Mutating a minibinder against an archaeal eL8/eL30-family protein

The surface this binder covers is a patch of loops and neighbouring helices, where hydrophobic side chains lie among serines, accessible backbone groups and a positively charged arginine. It belongs to a ribosomal protein eL8/eL30/eS12/Gadd45 domain-containing protein from a Candidatus Bathyarchaeota archaeon. Every complex described here is a computer model, and every outcome is predicted rather than measured.

Target sequence: MEATMAEKASLSSRLELLAKTGSFVAGFNEVYRLLLRGKLEGVIYVSSLPKPLLNKLSNAIELSKTPAVVYEGSRVVLGKALNLKHPASVIGILSQGESGILEDIKQNVKQG

Starting binder, 84 residues: SNKMSLEEIKENAELVVQMIANEPKEIDIFLSKGKDEQIDMLMDMPKHEFGGMDDPEIEKNVEKAIKDNYDKYVKKVKEAKAAQ

Co-folded model of the target and the binder:
């Protein structure tokens, strides 16, 4: 139980390092398009994603065999963690850089 | 170019409203705002989540669609608050 909260804090720190040293795309449509092309190394999405979008995203994640994790914070907090000037509901990782975020995603793979 | 239709604009706005309605903290933030700020919040999401907002004509059409359906969208968020 307590490990889940520590993992959330760790994920937030990983996101900041991803923003500084890696590359990612933000937003449902861009992530979905890249997933279908097999271009992403990982996906992060908020639990508040509407069911039609979650269903589409989950199917694309399955077909592309892309590691994915649910972010338990809001769109606003996720955007801020990545130093975006706007909220984001879905993040696609092109390169983790030095963040180590893909290892965290693979250890805590949860499909919404 | 890949321009949004009116149907896509309405669908995206409803998805945005559902995103807000799915999160108690977002419900509270949204309902704490006045009408103009609520409309600004609803305008921002299609730009960053769905793309296709770089054209001023599309942005104007999105704003109109949100304004035309404002009472419906606020009612949905209020109903989500009441269901907590």
């Amino acid at each position: 139980m307590e490990a889940t909260m520590a993992e959330k804090a760790s994920l937030s720190s990983r996101l900041e390092l991803l923003a500084k040293t890696g590359s990612f795309v933000a937003g449902f449509n861009e992530v979905y398009r890249l997933l279908l092309r097999g271009k992403l190394e990982g996906v992060i999405y908020v639990s508040s994603l509407p069911k039609p979008l979650l269903n589409k995203l989950s199917n694309a994640i399955e077909l592309s065999k892309t590691p994915a994790v649910v972010y338990e914070g809001s769109r606003v907090v996720l955007g801020k963690a990545l130093n975006l000037k706007h909220p984001a509901s879905v993040i696609g990782i092109l390169s983790q850089g030095e963040s180590g975020i893909l290892e965290d995603i693979k250890q805590n793979v949860k499909q919404g | 170019s890949n321009k949004m239709s009116l149907e896509e604009i309405k669908e995206n706005a409803e998805l945005v409203v559902q995103m807000i309605a799915n999160e108690p903290k977002e419900i509270d933030i949204f309902l704490s705002k006045g009408k103009d700020e609520q409309i600004d919040m609803l305008m921002d999401m299609p730009k960053h989540e769905f793309g296709g907002m770089d054209d001023p004509e599309i942005e104007k059409n999105v704003e109109k669609a949100i304004k035309d359906n404002y009472d419906k969208y606020v009612k949905k968020v209020k109903e989500a608050k009441a269901a907590q």

In the starting model, the binder's first helix lies against target S48, P50 and L53. Its second helix reaches target R75, and its third meets target F28, N29, R75, H86 and S89. Each mutant is made from, and compared with, the best design so far, called the template.

1. What does F50I do in the binder's third helix? Result: computed binding goes down sharply. In the template, F50 rests against target F28, N29 and L53, and its backbone hydrogen-bonds to N29. The mutant cannot be placed reliably on the target. Isoleucine is still hydrophobic, so the site probably depends on the reach and flat face of the aromatic ring.

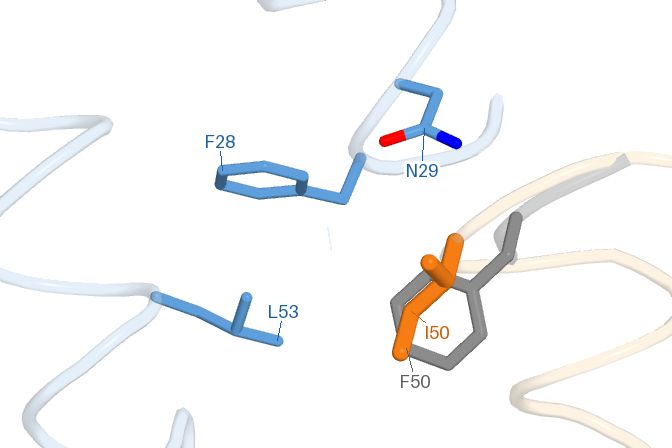
F50I, with the old side chain in gray, the new one in orange, and target F28, N29 and L53 in blue. The close-ups each come from a single predicted structure, whose polar contacts are dashed; some don't hold up in repeat predictions, and the text doesn't count them.

2. How does the binder fare with E23T, in the loop after helix 1, and H48I, in helix 3? Result: it underperforms badly in silico. Binder E23 lies against target S48 and binder H48 against target H86, but the mutant has no dependable binding position. Both replacements branch close to the backbone and may fit poorly, though their effects cannot be separated.

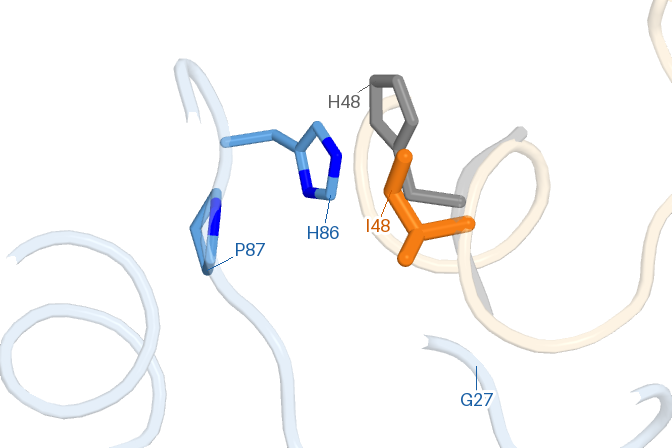
H48I beside target G27, H86 and P87.

3. What about Q18L in helix 1 with E26V in helix 2? Result: this mutant is expected to be a much weaker binder. Binder Q18 leans on target P50, while binder E26 forms a salt bridge with target R75. Valine cannot supply that charge pairing, which is one possible reason no convincing complex emerges.

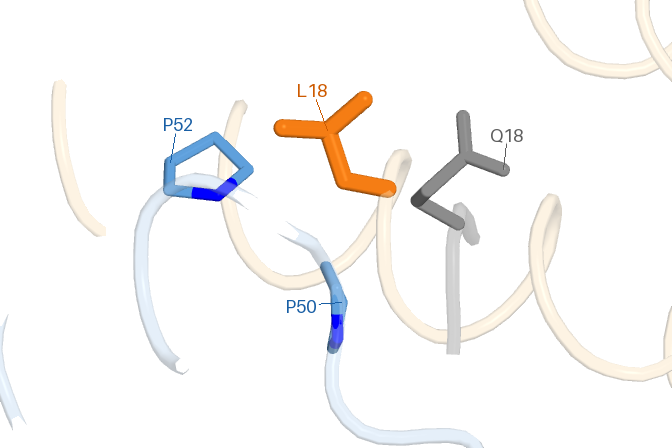
Q18L near target P50 and P52.

4. What happens when Q18R is paired with E23F? Result: the modelled interaction gets far weaker. The original side chains touch target P50 and S48, respectively, and the mutant's placement is uncertain. Together the mutations add bulk and make the binder more positive, which may suit a surface bearing target R75 poorly.

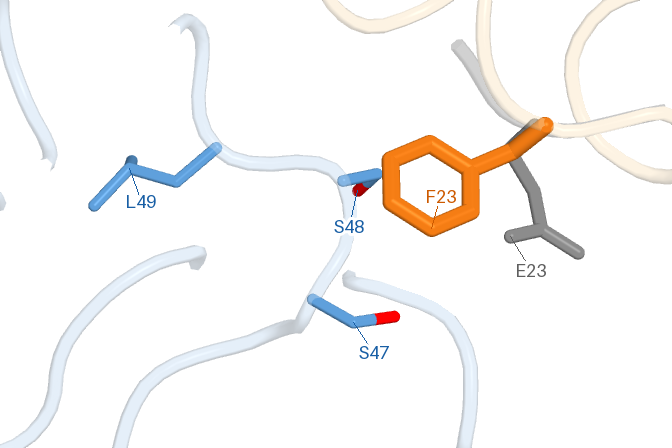
E23F laid onto the template's pose, with target S47, S48 and L49.

5. Does V74A, in the binder's fourth helix, make a difference? Result: computed binding goes up. Neither valine nor alanine keeps up any contact with the target here, so direct contacts do not explain the gain. Alanine favors helices more than valine does and might help the fold settle. V74A joins the template.

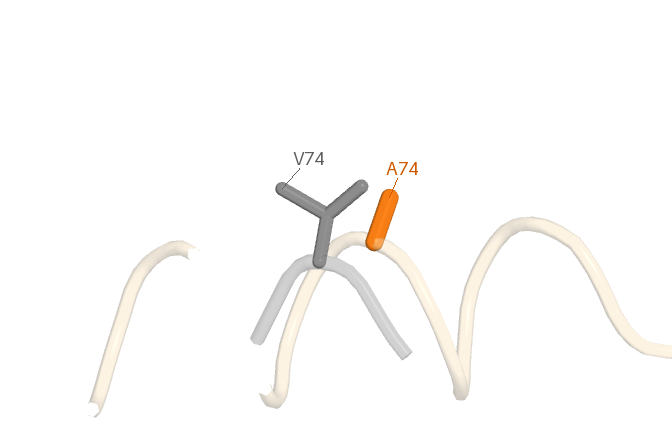
V74A in the binder, with no target residue near enough to draw.

6. How do M19I in helix 1 and F50R in helix 3 work together? Result: the mutant underperforms by a wide margin in silico. In this template, binder M19 covers target P50, and binder F50 sits against target N29 and L53. No trustworthy arrangement is found for the mutant. Placing a charge beside a leucine is probably costly, and the shorter isoleucine may also cover the proline less well.

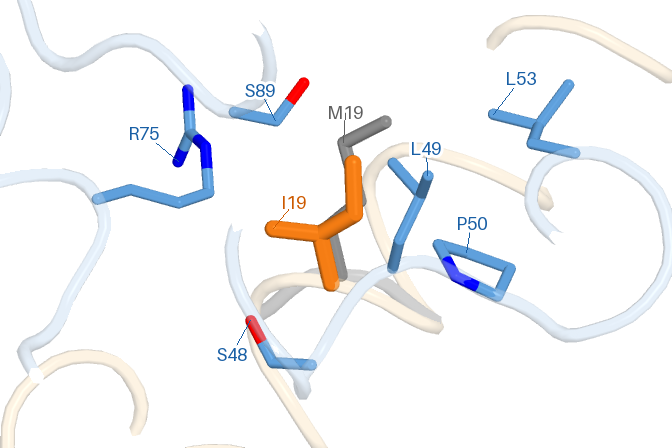
M19I overlaid on the template's pose, near target S48, P50, L53 and R75.

7. What does E26L do on its own? Result: computed binding falls steeply. Binder E26 lies along target R75 and V76 and pairs with the arginine's charge. With leucine, the binder has no reliable docking position. Leucine offers a nonpolar surface but no negative charge, suggesting that the salt bridge is the important part.

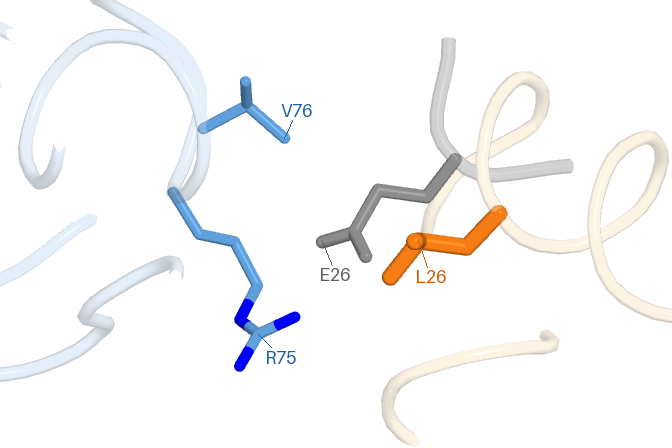
E26L next to target R75 and V76.

8. What follows from E23D in the loop and V62T in helix 4? Result: the mutant outperforms the template in silico. In the template, E23 touches target S48, S74 and R75, hydrogen-bonding to S48 and the backbone of R75. The shorter aspartate keeps the charge but only grazes those residues, and binder position 62 has no lasting target contact before or after. The contacts do not account for the gain. Both mutations are carried forward.

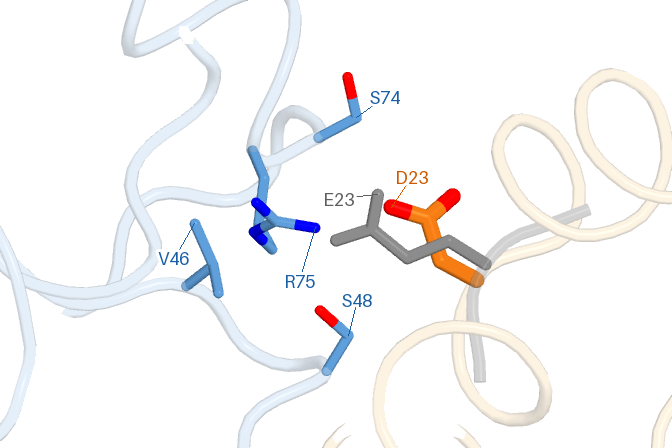
E23D among target V46, S48, S74 and R75.

9. How does the template respond to N22D in helix 1 plus F50K? Result: the modelled interaction becomes much weaker. Binder N22 hydrogen-bonds to the backbone of target S48, and binder F50 nestles against target F28, N29 and L53. The mutant's binding mode is unresolved. Aspartate lacks asparagine's hydrogen-bond donor, and lysine brings charge to a largely hydrophobic spot, so either could be responsible.

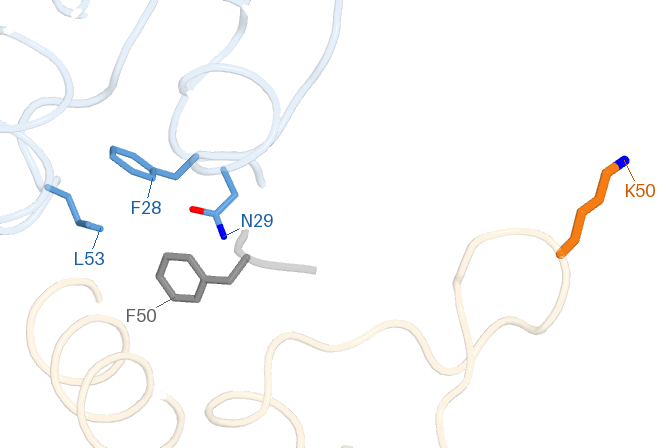
F50K placed on the template's pose, facing target F28, N29 and L53.

10. What comes of combining N22T with E49L in helix 3? Result: a far weaker binder is expected. Binder E49 forms a salt bridge with target R75 and hydrogen-bonds to target S89 and the backbones of F28 and S89. Its own backbone also bonds to that of target F28 and N29. Leucine cannot reproduce the side chain's polar links, which may be why no credible complex appears, although N22T could also disturb the bond to target S48.

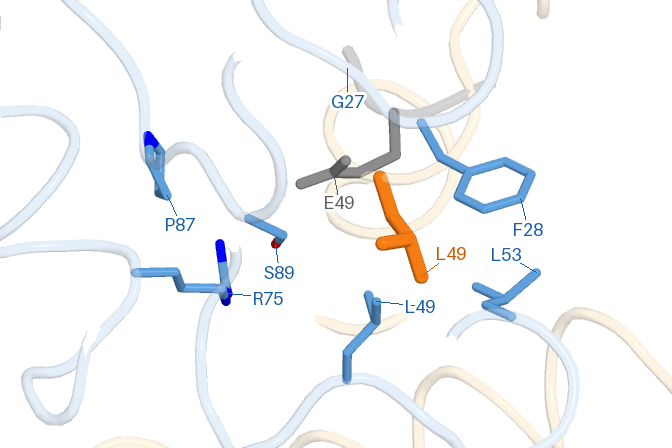
E49L with nearby target residues, including F28, R75 and S89.

11. What is the effect of E26P together with E49K? Result: computed binding drops heavily. Both of these binder glutamates pair with target R75, and the mutant cannot be positioned with any certainty. Proline removes one negative charge and constrains the backbone, while lysine reverses the other and plausibly repels the arginine.

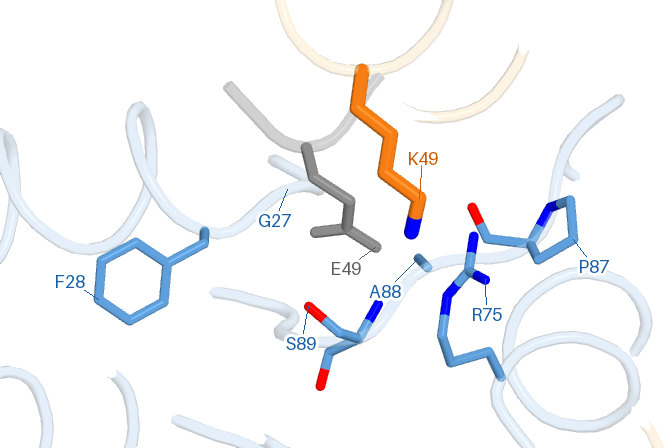
E49K superimposed on the template's pose, near target F28, R75 and S89.

12. Where do the binder mutations K25M, in helix 2, and K75A, in helix 4, lead? Result: the modelled interaction gets stronger. Binder K25 only brushes target S74 and V77, whereas methionine settles against S74, V76 and V77. Binder D23 now also touches target S74, hydrogen-bonding to it and to the backbone of target R75. A flexible, nonpolar side chain should suit the two valines, but K75A may contribute despite making no persistent target contact. Both enter the template.

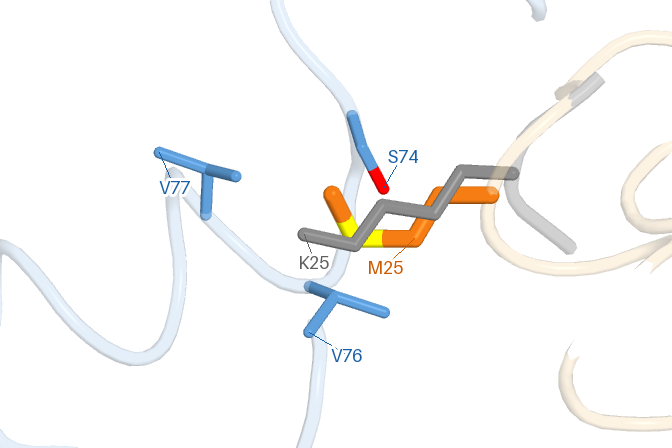
K25M alongside target S74, V76 and V77.

13. How does E26L behave in this updated template? Result: it greatly underperforms in silico. This time the model shows leucine resting on target R75 and V76, as glutamate does. The salt bridge is gone, however, and binder E49 loses its packing against target S89. Filling the space appears to be no substitute for the charge.

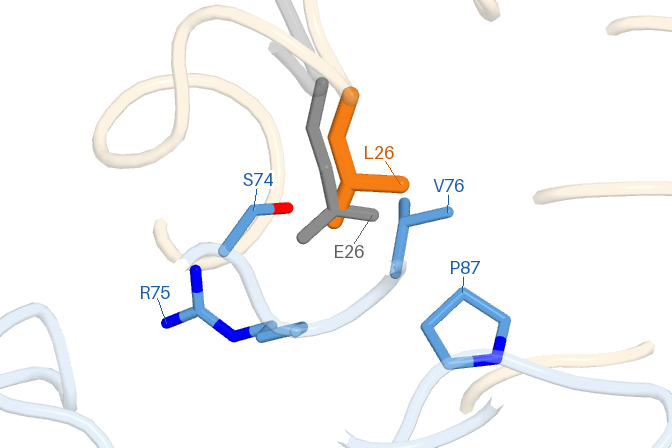
E26L with target S74, R75, V76 and P87.

14. What if the binder carries D23T and E26Q? Result: computed binding goes down a long way. Binder D23 hydrogen-bonds to target S74 and the R75 backbone, while binder E26 pairs with that arginine's side chain. The replacements are polar but neutral, and the mutant finds no well-defined placement. Lost negative charge is a likely cause, though neither mutation is tested alone.

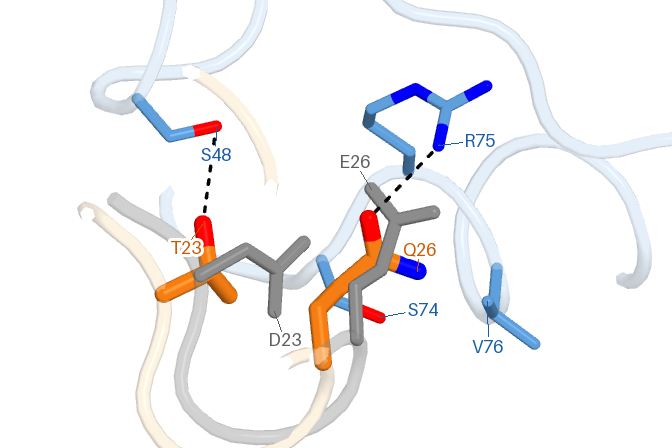
E26Q and D23T near target S48, S74, R75 and V76.

15. What does E59Y bring to helix 4? Result: computed binding is essentially unchanged. Neither glutamate nor tyrosine consistently touches the target, which probably explains why such a different side chain matters so little. The template keeps E59.

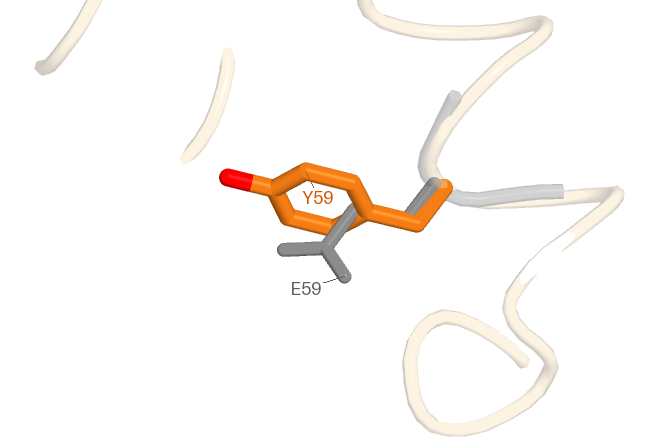
E59Y in the binder, with no target residue close enough to show.

16. How does M25F fare alongside E49R? Result: the mutant is expected to bind much more weakly. Binder M25 covers target S74, V76 and V77, and binder E49 links target F28, N29, R75 and S89. The mutant's complex is too uncertain to read contacts from. An arginine facing target R75 is probably unfavorable, so this pair says little about phenylalanine at binder position 25.

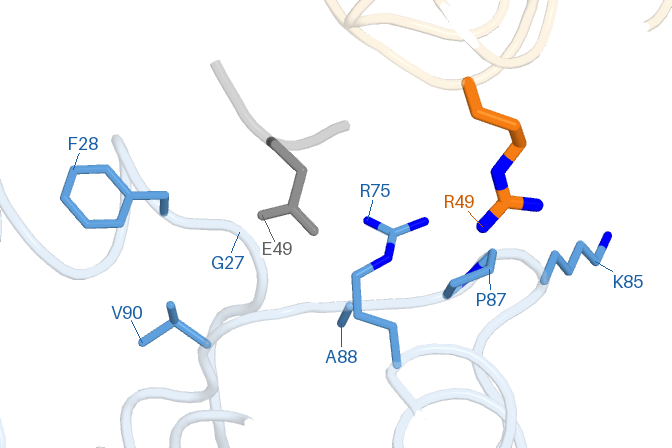
E49R set onto the template's pose, near target F28, R75, P87 and A88.

17. What happens with two aspartates, N22D and E49D? Result: the modelled interaction weakens greatly. Binder D22 loses the hydrogen bond to target S48 and hardly reaches it. Binder D49 keeps the salt bridge to target R75, the hydrogen bond to S89 and the backbone-to-backbone bond with F28. It loses the side-chain bonds to the target's F28 and S89 backbones, along with the backbone link to N29. Elsewhere, binder M19 gains contact with target R75, but binder Q18 leaves target P50, and binder D23 loses its packing on target S74 and its bond to R75. Keeping the charge pair does not seem to be enough, though either mutation could drive the loss.

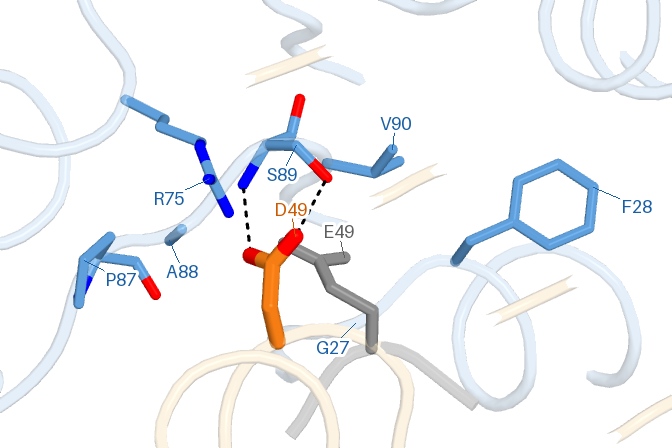
E49D among target residues including G27, F28, R75 and S89.

The best design overall is mutant 12, which carries E23D, K25M, V62T, V74A and K75A. It is expected to be a far stronger binder than the starting design, and its interface is predicted with confidence.

Final sequence: SNKMSLEEIKENAELVVQMIANDPMEIDIFLSKGKDEQIDMLMDMPKHEFGGMDDPEIEKNTEKAIKDNYDKYAAKVKEAKAAQ

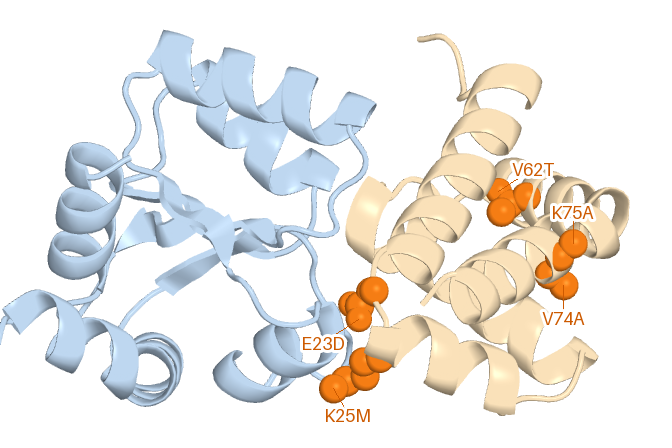
The whole final complex, with the target in pale blue, the binder in pale orange and the side chains that differ from the start as orange spheres.

What does this target want from a binder? The predictions favor glutamates at binder positions 26 and 49, both paired with target R75. The evidence is most direct for E26, where leucine alone sharply lowers computed binding in two templates. E49 is only ever changed alongside another residue, but its length appears to let it reach the target backbone as well as the arginine. The models also favor phenylalanine at binder position 50, against target F28, N29 and L53.

Around that core, the favored design keeps binder L15, Q18 and M19 over target P50, and binder N22 bonded to the backbone of target S48. It has an acidic residue at position 23 and a methionine at position 25 to cover target V76 and V77. Every predicted gain also includes a helix 4 mutation outside the interface, so such positions may matter indirectly. The predictions argue against neutralizing or reversing the acids around target R75, shortening E49 while altering N22, and trading the F50 ring for a branched or positively charged side chain.